A tryptophan, the only one in this bacterial methyltransferase sequence, lies in a largely hydrophobic patch where several helices meet a loop near the N-terminus. The methyltransferase is our target, and the binder is a nanobody modelled against that patch. All structures and binding outcomes here come from computation, not measurement.

Target sequence: MINKEKYTENYIIEPLVLQKFIRESEGVRNDICPSVGKEIGNFLYFLICLTKSKRILEIGTSIGYSTIWLAIGAKENEGSVHTIEASKRLKTEAENNINSAGLKEYVSFYEGLGEEVLDTLSCNYDFIFIDSATKSYDVLYEKSLSLLRTGGLLVFEDVLFACTGKRKAQREVMGAFNEKIINDKRVINSLLNIEDGIMLCMKT

Starting nanobody: QVQLVESGGGLVQPGRSLRLSCAASGYTIGNSEVAWYRQAPGKQRELVASIFGRTYTIYADSVKGRFTISRDNGKNTVYLQMNSLKPEDTAVYYCNVGDNRYWGQGTQVTVSS

Predicted structure:
Amino acid sequence: MINKEKYTENYIIEPLVLQKFIRESEGVRNDICPSVGKEIGNFLYFLICLTKSKRILEIGTSIGYSTIWLAIGAKENEGSVHTIEASKRLKTEAENNINSAGLKEYVSFYEGLGEEVLDTLSCNYDFIFIDSATKSYDVLYEKSLSLLRTGGLLVFEDVLFACTGKRKAQREVMGAFNEKIINDKRVINSLLNIEDGIMLCMKT
Amino acid sequence: QVQLVESGGGLVQPGRSLRLSCAASGYTIGNSEVAWYRQAPGKQRELVASIFGRTYTIYADSVKGRFTISRDNGKNTVYLQMNSLKPEDTAVYYCNVGDNRYWGQGTQVTVSS
Repeated sequence: MINKEKYTENYIIEPLVLQKFIRESEGVRNDICPSVGKEIGNFLYFLICLTKSKRILEIGTSIGYSTIWLAIGAKENEGSVHTIEASKRLKTEAENNINSAGLKEYVSFYEGLGEEVLDTLSCNYDFIFIDSATKSYDVLYEKSLSLLRTGGLLVFEDVLFACTGKRKAQREVMGAFNEKIINDKRVINSLLNIEDGIMLCMKT
Repeated sequence: QVQLVESGGGLVQPGRSLRLSCAASGYTIGNSEVAWYRQAPGKQRELVASIFGRTYTIYADSVKGRFTISRDNGKNTVYLQMNSLKPEDTAVYYCNVGDNRYWGQGTQVTVSS
């Protein structure tokens, strides 16, 4: 009997460009936090296609793993991805990875802290994905929600750190964030137990 | 069981065109990444082109602008249109689906005067 995670791994299709150029590189380096897995990456792509989202925002580019998933979805819908990364070094690497994947024309890069860059944006996004420092999630939620169209989707990664986080402060901050979302009348929410957890927020 | 049948290879002169086909049975190609690989004598198998989803295509630098991958989900078939063929395109061409799980037997393409 094989477990559910091992079984599902065989049914999630990950583009070779992500496997060869990004996933393998992540596995041997210690200067970045690991990206989302292929289960969340594929699900983000699915949601982009399902919602027909064209104006997509990402906070937390890293070296571009999820960015490529989002950009493939954006290409399907003739849309684009705006992505924010505070590290110039990582942003440059992500730009190279996006270019090598043939997705350069679908991705615009912004350098800076998410909470600061969001203040410079006026776009009415269809879909926003946040995978950055969890301590910033409360501020990023408020600013992102104001940039999200009614009926748009806002997605947070790592929300199960509320129970799996190594530090008490991390668990408490994420727990408080999850409680805020559950009680927020501005959104319809769904918490999913996928990888490190995702919180879906549809603006009403 | 999954079967992939390549066809359309052959001997052609430089500058001419060929269209390779890969018909799949037992597997729905529209649900996965589909790719063409090639292997020349004494060389490793290399990616030529792939398509993921409806519109996401990747090409090897050596074939960009000359080759086009496409698929017809109604016929459960993937194609490789090869234009402006060069001697260095000579290889056995393989169809691949299912994240490298299923391979065809290959079809020979020879470009020679």

Numbering is sequential along each chain and follows no antibody scheme. At the start, binder F52 in CDR2 meets that tryptophan, W69, along with target I13, P15, Y45 and I72. Binder Y56 lies against target V17, I72 and L103, while binder R54 forms a salt bridge with target E76. Each round makes swaps in the running best, initially this starting design.

## Round 1: E33→M

In the E33→M variant, predicted recognition of the target improves over the start. The CDR1 glutamate rests on target P15 and L16 and hydrogen-bonds to the L16 backbone. Methionine gives up that bond and lies against target I13 and L16. Removing a charge from these nonpolar surroundings plausibly outweighs the lost bond. The swap is kept.

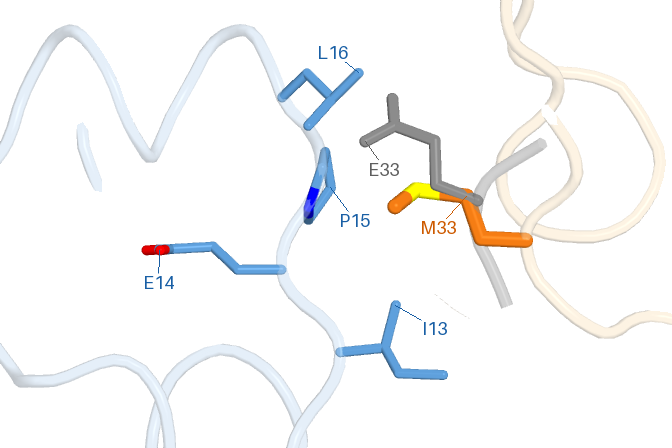
E33→M beside target I13, P15 and L16, with the old side chain gray, the new one orange and target residues blue. The close-ups each come from a single predicted structure, whose polar contacts are dashed; the text follows the consensus of the predictions, so the two can differ.

## Round 2: I58→Y

Predicted binding with I58→Y holds. In CDR2 of the running best, isoleucine only grazes target L16 and V17, whereas tyrosine settles against target V17 and A101. The added contact brings no clear benefit, and the binder keeps I58.

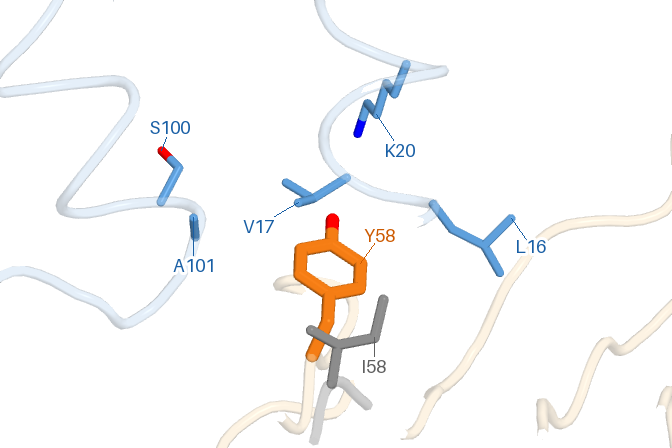
I58→Y near target L16, V17 and A101.

## Round 3: Y56→F

Y56→F is computed to underperform the running best. Phenylalanine preserves the contacts with target V17, I72 and L103 and touches A101, but lacks the hydroxyl that hydrogen-bonds to the A101 backbone. That bond therefore appears to contribute, and tyrosine stays.

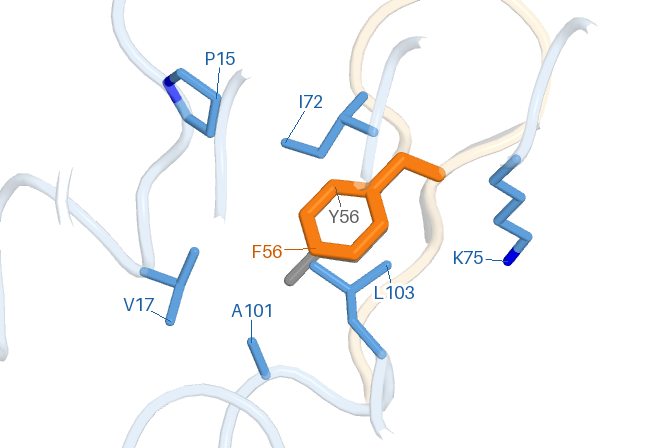
Y56→F among target V17, I72, A101 and L103.

## Round 4: I58→Y and D99→N

For I58→Y with D99→N, the prediction is stronger binding. Binder Y58 covers target V17, F21 and A101, and framework Y37 gains contact with target L16. In CDR3, N99 still touches target I13 but loses aspartate's hydrogen bond to target Q19. Since I58→Y alone makes little difference, the gain probably depends on neutralizing position 99, by itself or together with the new ring. Both swaps carry forward.

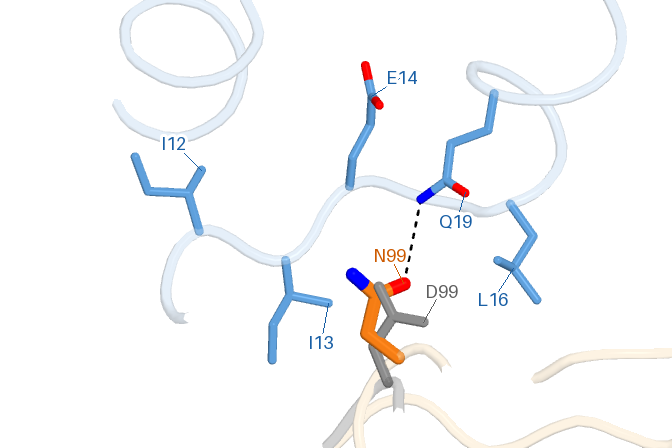
D99→N near target I13, L16 and Q19.

## Round 5: Y58→R

In the Y58→R variant, modelled recognition is poorer than in the running best. Arginine hydrogen-bonds to the backbone of target S100 and A101 but abandons the ring's contacts with target V17 and F21. The new bonds apparently cannot repay the lost hydrophobic cover, so the swap is dropped.

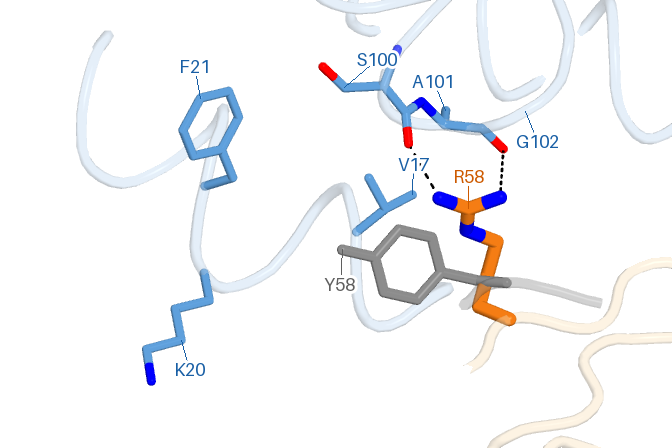
Y58→R beside target V17, F21, S100 and A101.

## Round 6: V34→A

Binding with V34→A is expected to hold. Neither side chain at this CDR1 position makes steady contact with the target. Elsewhere, binder T55 loses hydrogen bonding to target E76 while binder R101 gains a bond to the target N10 backbone, shifts that may offset each other. Valine stays.

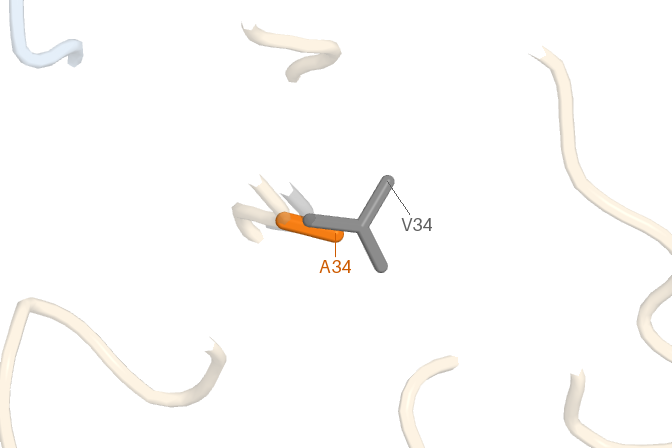
V34→A, with no target residue close enough to be drawn.

## Round 7: Y56→M

Y56→M falls far below the running best in predicted binding, and no reliable bound arrangement emerges. Methionine is hydrophobic, but it has neither the rigid ring that fits against target V17, I72 and L103 nor the hydroxyl for target A101. Losing both is a likely cause, and the swap is discarded.

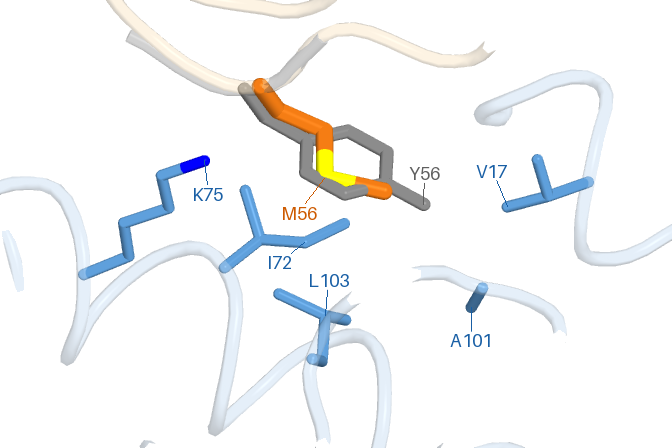
Y56→M among target V17, I72, A101 and L103.

## Round 8: Y56→I

For Y56→I, the prediction is much weaker binding. The nanobody cannot be placed with confidence, so its new contacts are unknown. A short, branched side chain presumably cannot span from the hydrophobic patch to the target A101 backbone as tyrosine does. The binder retains Y56.

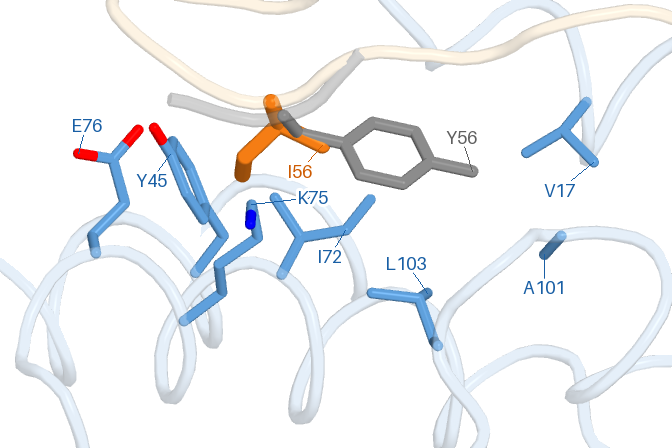
Y56→I laid onto the earlier design's pose, near target V17, I72 and L103.

## Round 9: F52→L and Y56→L

With F52→L and Y56→L together, computed recognition is far poorer. The binder loses the rings facing target W69 and L103, and its position on the target becomes uncertain. The other swaps at position 56 suggest that losing tyrosine could suffice, so the cost of F52→L cannot be separated. Neither is kept.

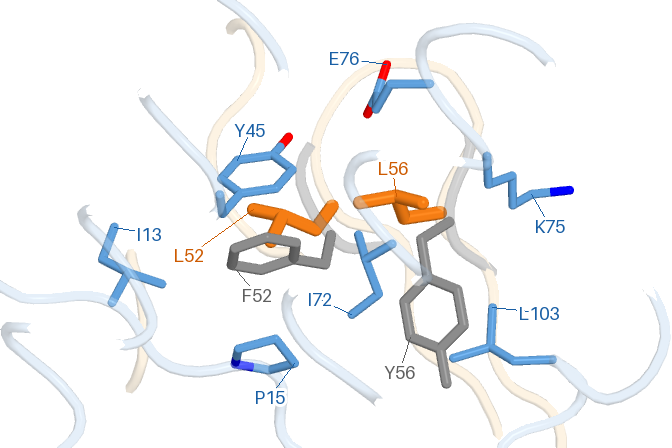
F52→L and Y56→L laid onto the earlier design's pose, near target P15, Y45, I72 and L103.

## Round 10: N100→S

Predicted binding with N100→S improves. This CDR3 position sits at the rim, where asparagine just brushes target Q19 and serine just brushes target L16. Binder T55 also loses some contact with target E76. The contacts do not explain the gain, but the variant becomes the running best.

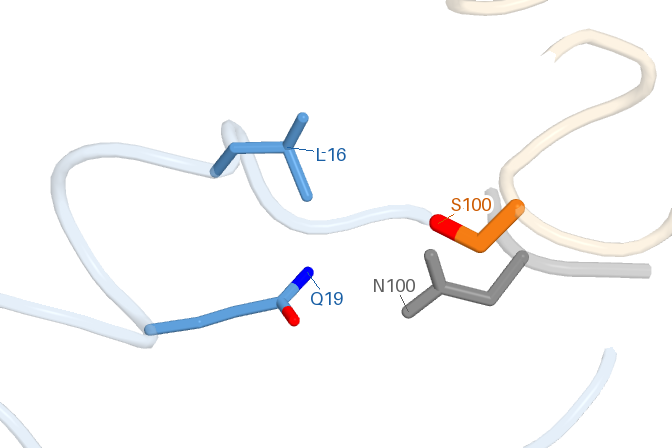
Binder N100→S near target L16 and Q19.

## Round 11: M33→Q

M33→Q is predicted to outperform the running best. Methionine offers nonpolar contact with target I13, P15 and L16. Glutamine stays against P15 and L16 and adds hydrogen bonds to the target backbone at E14 and L16. Its amide both donates and accepts bonds without the original glutamate's charge, which may explain why it surpasses both predecessors. The swap carries forward.

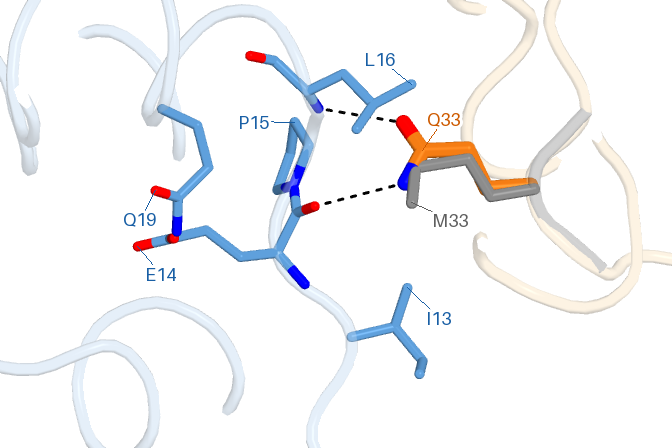
M33→Q beside target E14, P15 and L16.

## Round 12: A35→H and F52→N

For A35→H with F52→N, modelled binding is greatly weakened, and no trustworthy complex results. Asparagine replaces the ring against target Y45 and W69 with a small polar group. Histidine adds bulk in CDR1, where alanine scarcely reaches target L16. Either could be responsible, and both are dropped.

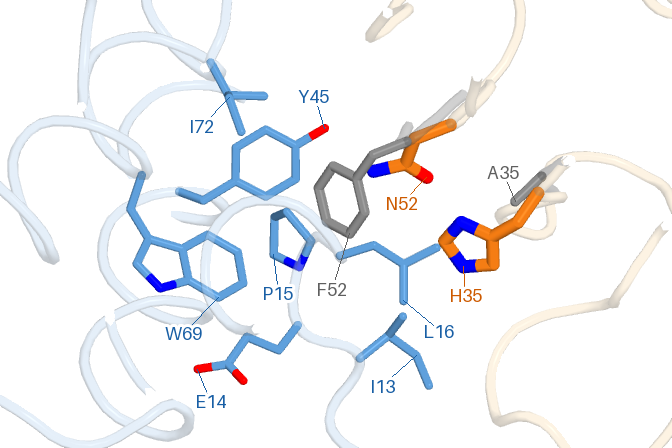
A35→H and F52→N laid onto the earlier design's pose, near target L16, Y45 and W69.

## Round 13: Q33→L and F52→Y

In the variant with Q33→L and F52→Y, predicted recognition is poorer. Leucine touches target I13 and L16 but cannot make glutamine's backbone bonds. Tyrosine gains a bond to the target I13 backbone and loses contact with target I72. The missing amide, the altered ring fit or both may account for the decline. Neither swap is kept.

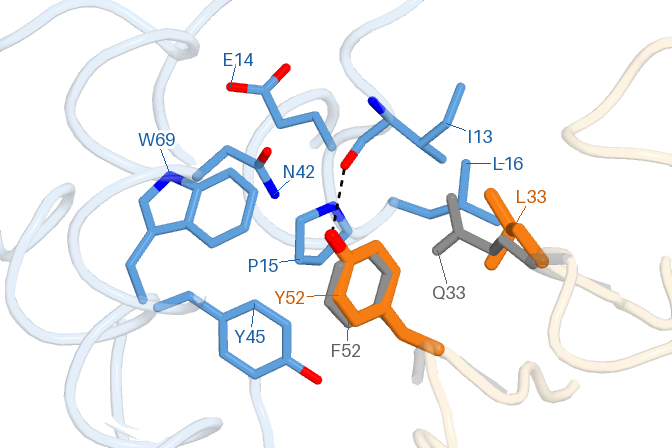
Q33→L and F52→Y among target I13, L16, Y45 and W69.

## Round 14: Y58→E

Computed binding with Y58→E worsens sharply. Tyrosine spans target V17, K20, F21 and A101, whereas glutamate turns to target L16 and V17 and bonds to their backbone. Binder Q33 meanwhile loses its hold on target P15 and L16. A charge on this hydrophobic surface seems costly despite the new bonds, and tyrosine remains.

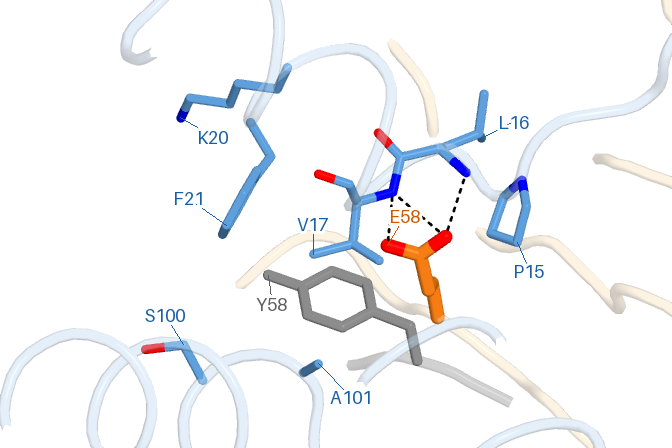
Y58→E beside target L16, V17, K20 and F21.

## Round 15: Y56→E and N99→R

The pair Y56→E and N99→R is predicted to underperform by a wide margin, with no dependable placement on the target. Glutamate brings charge to the position facing target V17, I72 and L103, and arginine does so beside target I13. Earlier rounds make position 56 the likelier culprit, though arginine is untested alone. Both are discarded.

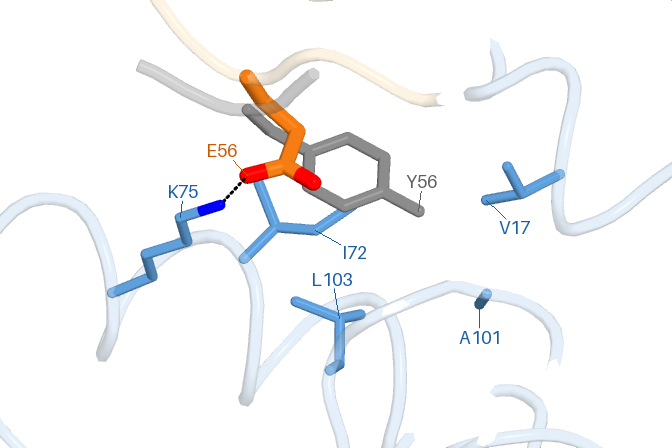
Y56→E among target V17, I72 and L103.

## Round 16: Y58→F

For Y58→F, expected binding is essentially unchanged. Phenylalanine keeps the contacts with target V17 and A101 while losing those with K20 and F21. The hydroxyl thus seems dispensable here, unlike that of binder Y56. The running best keeps Y58.

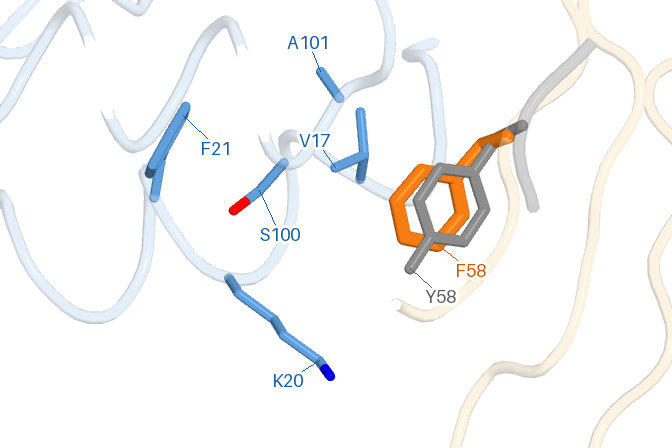
Y58→F near target V17, K20, F21 and A101.

## Round 17: F52→V and R54→Y

With F52→V and R54→Y, modelled recognition is far poorer. Valine reaches only target P15, leaving I13, Y45, W69 and I72 without the ring. Nearby in CDR2, Y54 preserves the backbone hydrogen bond to target E76 and also leans against it. The vacated patch is the more plausible cause, although neither swap is isolated. Both are dropped.

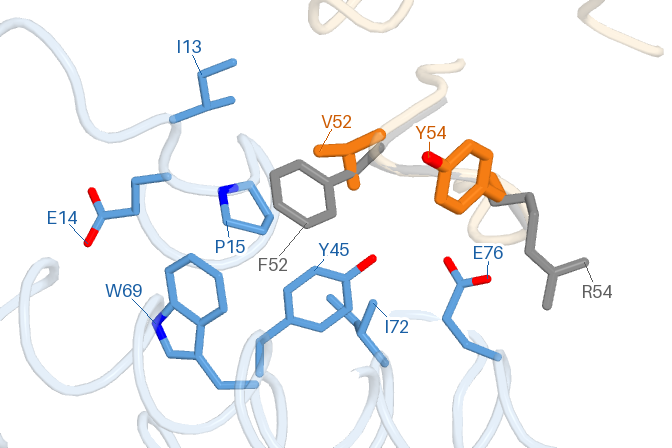
F52→V and R54→Y near target P15, Y45, W69 and E76.

## Round 18: G30→N and Y58→E

Predicted binding with G30→N and Y58→E worsens greatly. Position 30 in CDR1 has no lasting target contact before or after. Glutamate again bonds to the backbone of target L16 and V17 and forfeits K20, F21 and A101. Y58→E alone causes a large drop, so it probably explains this one. Neither swap is kept.

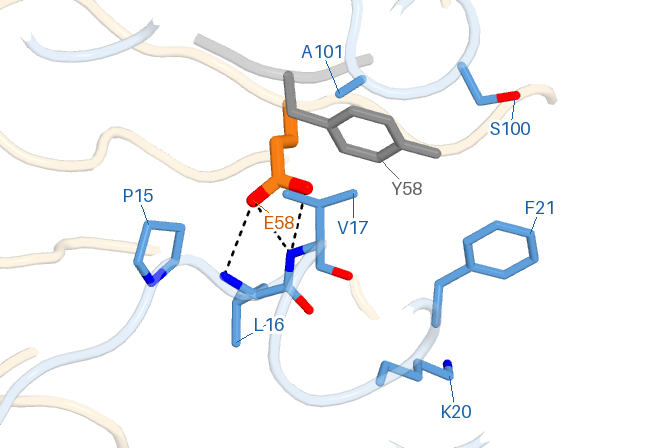
Y58→E near target L16, V17, F21 and A101.

## The final design

The overall best is the design from round 11, which carries E33→Q, I58→Y, D99→N and N100→S relative to the start. Its predicted binding is far better than the starting nanobody's, and its interface is modelled with confidence.

Final nanobody: QVQLVESGGGLVQPGRSLRLSCAASGYTIGNSQVAWYRQAPGKQRELVASIFGRTYTYYADSVKGRFTISRDNGKNTVYLQMNSLKPEDTAVYYCNVGNSRYWGQGTQVTVSS

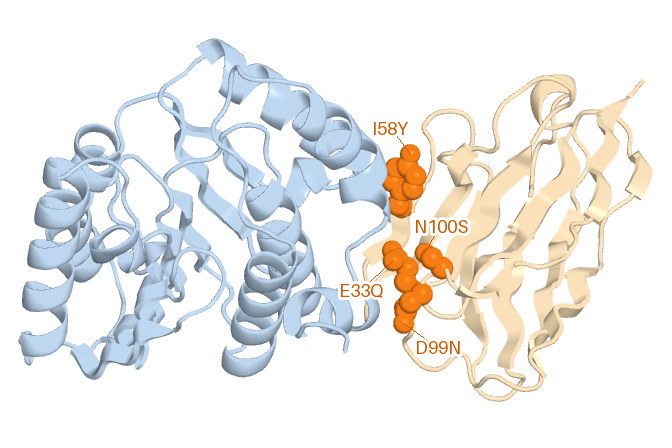
The whole final complex, with the target pale blue, the binder pale orange and side chains that differ from the start as orange spheres.

## What this target wants

The predictions favor an aromatic core in CDR2. The clearest preference is for tyrosine at binder position 56, with its ring against target V17, I72 and L103 and its hydroxyl bonded to the A101 backbone. Phenylalanine suits binder position 52, covering target I13, P15, Y45, W69 and I72, although every replacement there comes with a second swap. Binder position 58 does best with an uncharged, hydrophobic side chain over target V17 and A101, and tyrosine and phenylalanine serve about equally.

Around that core, the predictions favor neutral polar residues in the binder: glutamine at 33 to pair with the target backbone at E14 and L16, asparagine at 99 beside target I13, and serine at 100 for reasons the contacts leave open. They argue against removing the ring at binder position 52 or 56, placing either charge at 58 or a negative one at 33, and giving up the core's hydrophobic contacts in exchange for extra hydrogen bonds.